# A minibinder for Parvarchaeum ribonuclease P protein component 4

Target sequence: MVSTKNYKAFKRDFDSLLKLARNEKSMADRYTYLAYHMIKSKKVRLSREEKFLICKNCNKLLIPGKNCRVRLSEGFLTYKCLNCGNVKKVKYDKRI

Starting binder: HHELKLLMMHYIMQAQYKMDKLAQKKGKSLKLADRFLKRAKRKFERIAKNAIKKKKEIRKVDREMKRVFRKELRELKKELEKQ

Backbone model:
Amino acid sequence: MVSTKNYKAFKRDFDSLLKLARNEKSMADRYTYLAYHMIKSKKVRLSREEKFLICKNCNKLLIPGKNCRVRLSEGFLTYKCLNCGNVKKVKYDKRI
Amino acid sequence: HHELKLLMMHYIMQAQYKMDKLAQKKGKSLKLADRFLKRAKRKFERIAKNAIKKKKEIRKVDREMKRVFRKELRELKKELEKQ
Repeated sequence: MVSTKNYKAFKRDFDSLLKLARNEKSMADRYTYLAYHMIKSKKVRLSREEKFLICKNCNKLLIPGKNCRVRLSEGFLTYKCLNCGNVKKVKYDKRI
Repeated sequence: HHELKLLMMHYIMQAQYKMDKLAQKKGKSLKLADRFLKRAKRKFERIAKNAIKKKKEIRKVDREMKRVFRKELRELKKELEKQ
């Protein structure tokens, strides 16, 4: 559940992304869809990867290059939320 | 291939944000940025497919995608400056 303060911040990021969105089926279009459904409905099923893009601590949509930093480190792919400092790690095997 | 999807997703999202931002800073339409984003996305997808086929190391895939991202962004900047 998103708090009122986090909702306003999320909507501001969502509105900014909408201004940058394109007419193609890209990841940006998918984020627009996800943000819209979070505001309007709680019944949207997200893929495992899409769930990863929502910060569990502050509930903001993570946008790499804007409010999220992504790095490969020793054995982990890390996503850091620059809004609250929360870090998500995904362990990876050396080979695909 | 959860980690590969996350890595590729990261480059596509970063490319879209940075390319649109660059076009906006120059006061240009997003048409050129859209063209470069589509081009970069296709290259990221090709790199990911090849990496699965050849069972490449994640670090190598990261380097390949980073190179594409940097090159495409640099070329977009040059094209925007011509206008």

None of these binders has been made or assayed, so every structure and binding effect is a prediction.

## Helix 3 and the target's tail

In round 1, we change binder Gln16 to Asp, Ile58 to Gly and Arg59 to Ile, and see far looser predicted binding. No reliable complex emerges. In the parent, here the starting binder, Gln16 hydrogen-bonds to the backbone of target Leu20, Ile58 rests against target Tyr92 and Ile96, and Arg59 makes only glancing contact. Glycine removes a hydrophobic side chain and favors helices poorly, making it a plausible but unproven culprit.

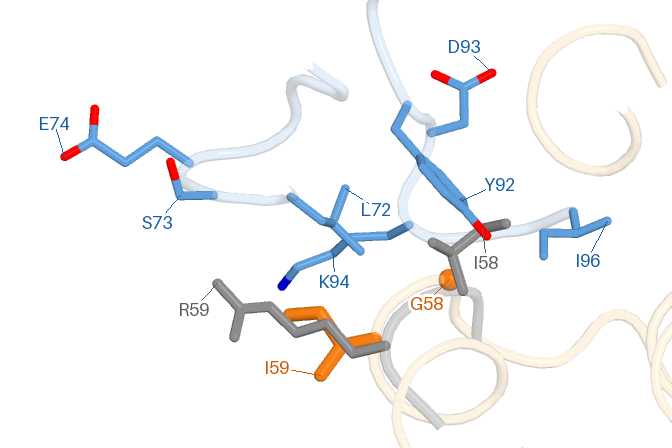
Ile58 to Gly and Arg59 to Ile near target Leu72, Tyr92 and Ile96, with old side chains gray, new ones orange and target residues blue. Throughout, dashed lines are the polar contacts of just the one model drawn; a bond that most other predictions lack is treated as absent in the text.

Round 2 sets Leu4 to Thr, Gln14 to Phe and Arg59 to Met against the parent: much weaker predicted binding. Again the binder finds no convincing placement. Threonine offers less hydrophobic surface than Leu4 gave target Ile96, and phenylalanine may crowd target Pro64, where Gln14 sat. These effects cannot be separated.

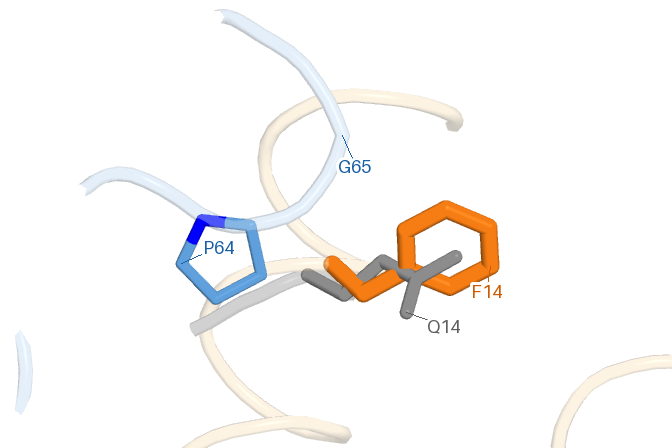
Gln14 to Phe beside target Pro64 and Gly65.

If you change Gln24 to Ile and Ile58 to Met in round 3, predicted binding stays put. Ile24 only brushes target Asn23. Met58 keeps isoleucine's contacts, including the backbone hydrogen bond with target Lys94, and also reaches target Leu72. This patch apparently accepts another sizeable hydrophobic side chain.

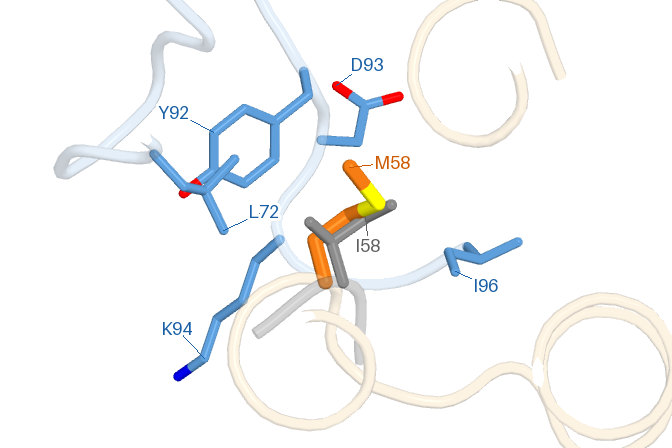
Ile58 to Met among target Leu72, Tyr92, Lys94 and Ile96.

## The start of helix 1

With His2 to Phe and Lys5 to Arg in round 4, we see steady predicted binding. Phe2 lies against target Arg48, Glu49 and Val90, as histidine did, but cannot hydrogen-bond to Glu49. Arg5 forms a salt bridge with that same glutamate, so loss and gain may cancel.

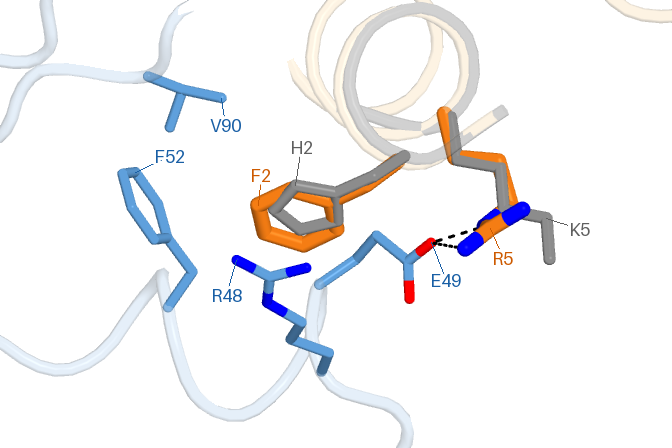
His2 to Phe and Lys5 to Arg near target Arg48, Glu49 and Val90.

Round 5 compares Leu6 to Val, Gln14 to Glu and Lys41 to Arg with the parent, and predicted binding is weaker. Val6 still meets target Phe52 and Leu77, but loses leucine's contact with target Val90 and its backbone hydrogen bond to target Tyr79. The shorter side chain probably fills this site less well. Glu14 adds contact with target Gly65, while Arg41 has no lasting partner.

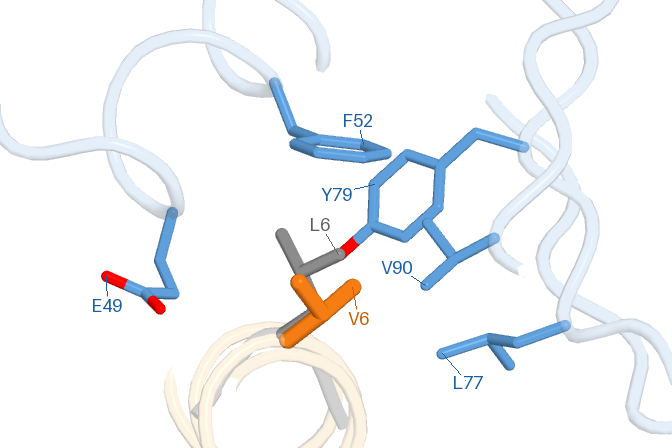
Leu6 to Val among target Phe52, Leu77, Tyr79 and Val90.

Change His2 to Phe, Glu3 to Pro and His10 to Gly in round 6, and predicted binding goes up. This variant becomes the parent. Phe2 now reaches target Phe52, and Pro3 retains the contact with target Tyr92, in the first helical turn, where proline fits comfortably. Gly10 gives up histidine's contacts with target Pro64 and Val70, but its backbone hydrogen-bonds to target Tyr79, which binder Met9 also now touches. Removing bulk may let the helix settle closer, though no substitution can claim the gain alone.

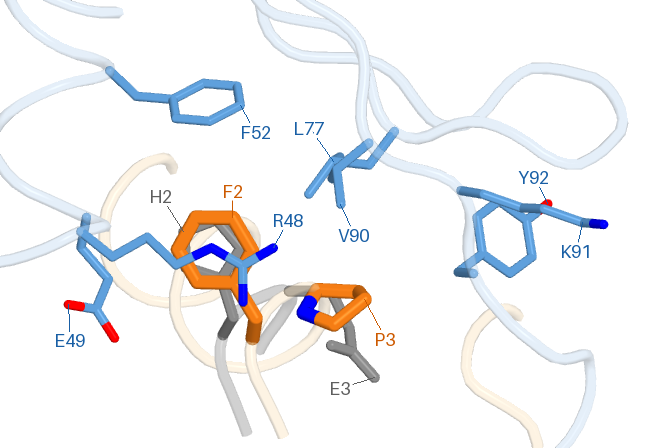
His2 to Phe and Glu3 to Pro near target Glu49, Phe52, Val90 and Tyr92.

When round 7 introduces Phe2 to Leu and Gln14 to Glu, predicted binding holds steady, so the parent stays. Leu2 loses target Phe52 and Val90, suggesting that the ring's extra reach matters little. Glu14 again touches target Pro64 and Gly65 with no evident penalty, which strengthens the suspicion of Val6 in round 5.

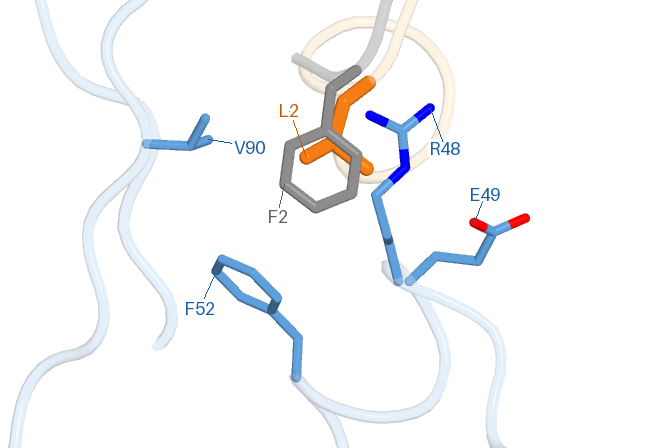
Phe2 to Leu beside target Arg48, Glu49, Phe52 and Val90.

## Around target Tyr92

Round 8 weighs Leu4 to Val and Arg59 to Val against the parent: equivalent predicted binding. Val4 preserves the hydrophobic contact with target Ile96. Val59 abandons arginine's hydrogen bonds to target Tyr92 and the backbone of target Ser73, so these appear dispensable.

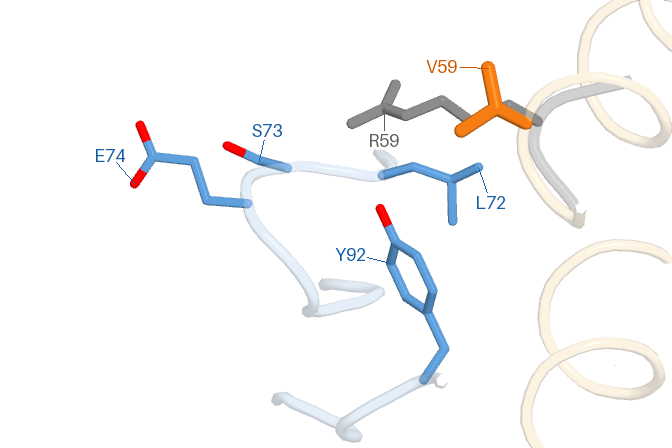
Arg59 to Val near target Leu72, Ser73 and Tyr92.

If you change Pro3 to Tyr and Lys56 to Leu in round 9, predicted binding barely moves. Tyr3 extends from target Tyr92 to Asp93, while binder Glu57 loses its salt bridge with target Lys94. Leu56 keeps the hydrogen bond with target Ile96, which joins backbone to backbone and needs no particular side chain.

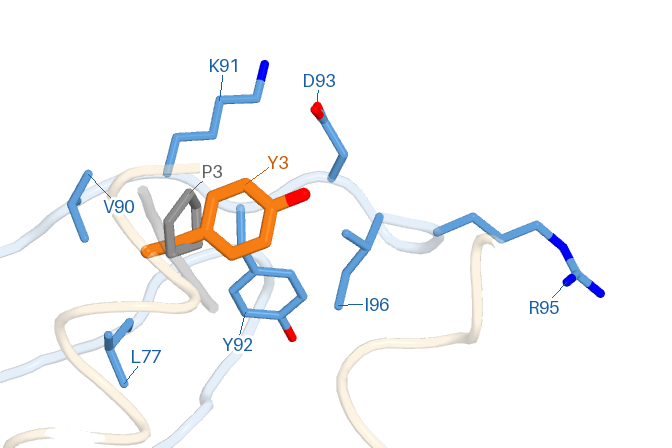
Pro3 to Tyr beside target Tyr92 and Asp93.

Introducing Lys18 to Arg and Arg59 to Lys in round 10 gives steady predicted binding. Lys18 only grazed target Gly65, and Arg18 finds no regular partner. Lys59 trades arginine's hydrogen bonds for a salt bridge with target Glu74. Since valine also serves here, neither arrangement seems essential.

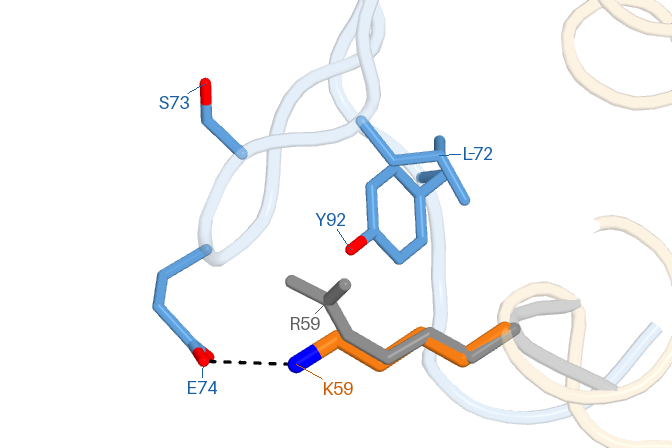
Arg59 to Lys near target Ser73, Glu74 and Tyr92.

## Along helix 1

Round 11 sets Phe2 to His and Lys5 to Arg against the parent, and predicted binding is stronger. Both are carried forward in a new parent. His2 gives up target Phe52 but restores the hydrogen bond to target Glu49, and Arg5 keeps the salt bridge that Lys5 makes there in the outgoing parent. Arg5 brought no net gain alongside Phe2 in round 4, so offering this carboxylate both polar partners may be what helps.

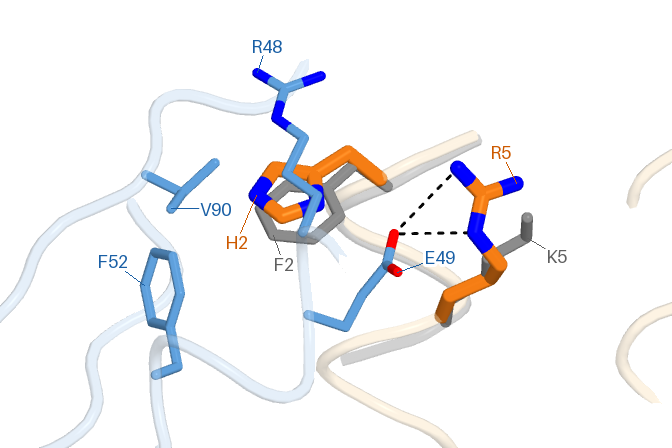
Phe2 to His and Lys5 to Arg around target Glu49 and Phe52.

Change Tyr17 to Asp and Lys55 to Ala in round 12, and predicted binding drops sharply, leaving no dependable complex. Tyr17 lay across target Ile63, Gly65 and Lys66, a surface that small, charged aspartate would cover poorly. Lys55 had a backbone hydrogen bond to target Arg95, which alanine could in principle keep. Losing the ring is therefore the likelier cause.

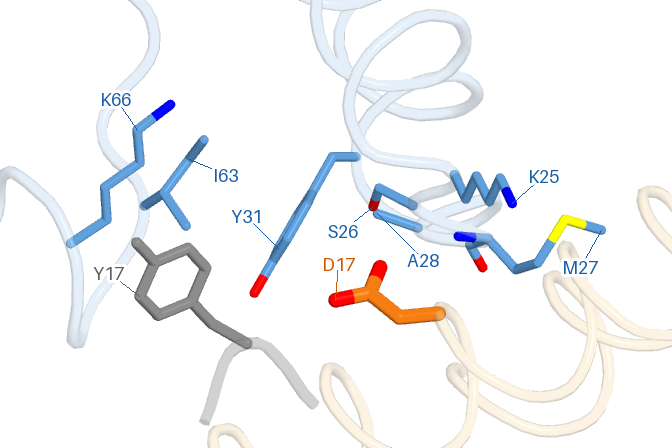
Tyr17 to Asp near target Ile63 and Lys66, with the variant laid onto the parent's pose.

With Gln14 to Glu, Gln24 to Lys and Lys56 to Leu in round 13, we see steady predicted binding. Glu14 and Leu56 preserve their predecessors' contacts. Lys24 loses glutamine's hydrogen bond to the backbone of target Glu24 and its contact with target Lys25, suggesting that this edge contributes little.

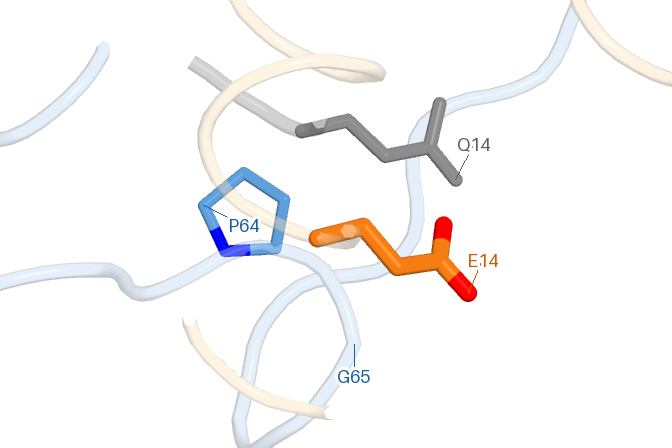
Gln14 to Glu beside target Pro64 and Gly65.

Round 14 compares Leu6 to Met and Ile58 to Asn with the parent: far weaker predicted binding. The binder has no trustworthy position on the target. Leu6 nestled among target Phe52, Leu77, Tyr79 and Val90, where flexible methionine may fit less snugly. Asn58 brings a polar amide to the hydrophobic patch of target Leu72, Tyr92 and Ile96. Either could be responsible.

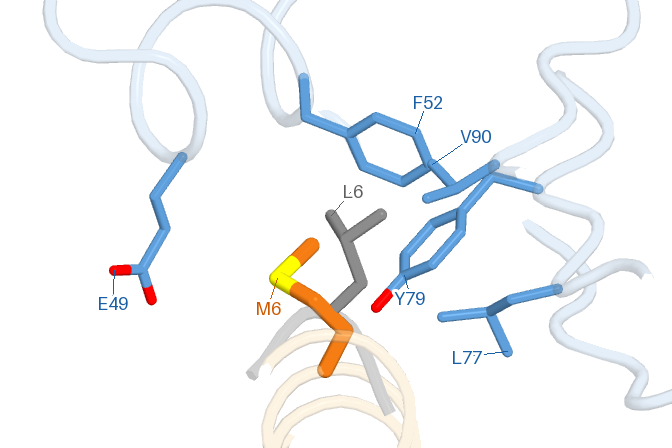
Leu6 to Met among target Phe52, Leu77, Tyr79 and Val90.

If you change Gln16 to Met and Leu30 to Tyr in round 15, predicted binding goes down. Both original residues merely skim the target, whereas Met16 meets target Leu20 and Tyr31, and Tyr30 meets target Asn23. These added contacts do not explain the decline.

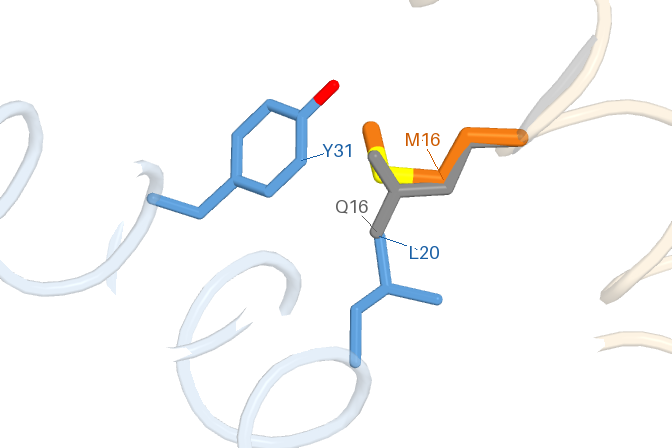
Gln16 to Met near target Leu20 and Tyr31, with the parent laid onto the new pose.

## Helices 2 and 3

Introducing Ala51 to Ile and Arg59 to His in round 16 gives looser predicted binding. Ile51, like alanine, hardly reaches target Ile96. His59 exchanges the hydrogen bond to target Ser73 for one to target Tyr92, and leans on target Leu72. Meanwhile, binder Glu57 loses its salt bridges with target Lys94 and Arg95. Either substitution may have disturbed the loop carrying Glu57.

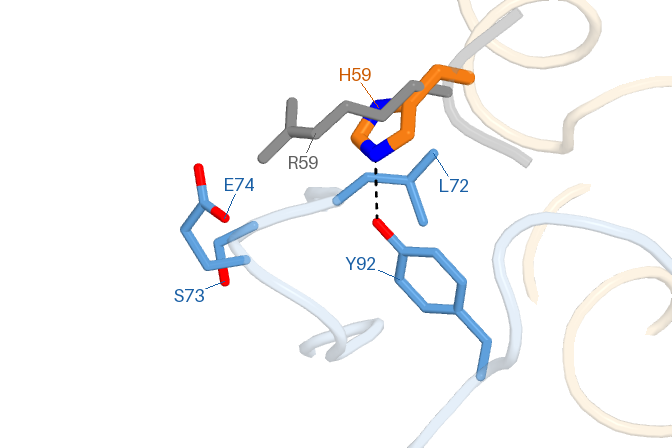
Arg59 to His near target Leu72, Ser73 and Tyr92.

## What the target asks of a binder

The best design comes from round 11 and is predicted to bind far better than the start. It carries Glu3 to Pro, Lys5 to Arg and His10 to Gly.

Final binder: HHPLRLLMMGYIMQAQYKMDKLAQKKGKSLKLADRFLKRAKRKFERIAKNAIKKKKEIRKVDREMKRVFRKELRELKKELEKQ

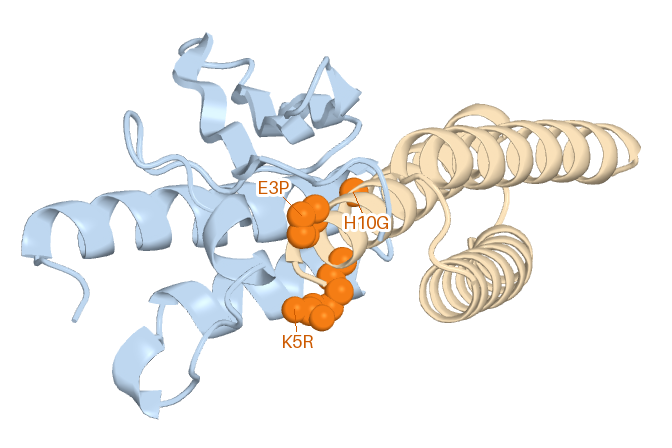
The final complex, with the target pale blue, the binder pale orange and side chains that differ from the start as orange spheres.

On the binder's helix 1, the predictions favor His2 and Arg5 as polar partners for target Glu49, leucine at position 6 in the hydrophobic site around target Phe52, and Gly10 close to target Tyr79. Met9 and Met13 supply hydrophobic contact with target Leu53, though neither was varied, and Tyr17 covers the loop at target Ile63. At the target's tail, they favor isoleucine or methionine at binder position 58, backbone hydrogen bonds from the preceding loop, and Glu57 facing target Lys94 and Arg95.

Binder positions 3, 4, 14, 24, 56 and 59 accept some variation. The predictions argue against replacing Leu6, putting aspartate at 17, placing glycine or asparagine at 58, or adding bulk at 16 and 30 just to gain contact. Each of these changes came with others, so the individual warnings remain inferences.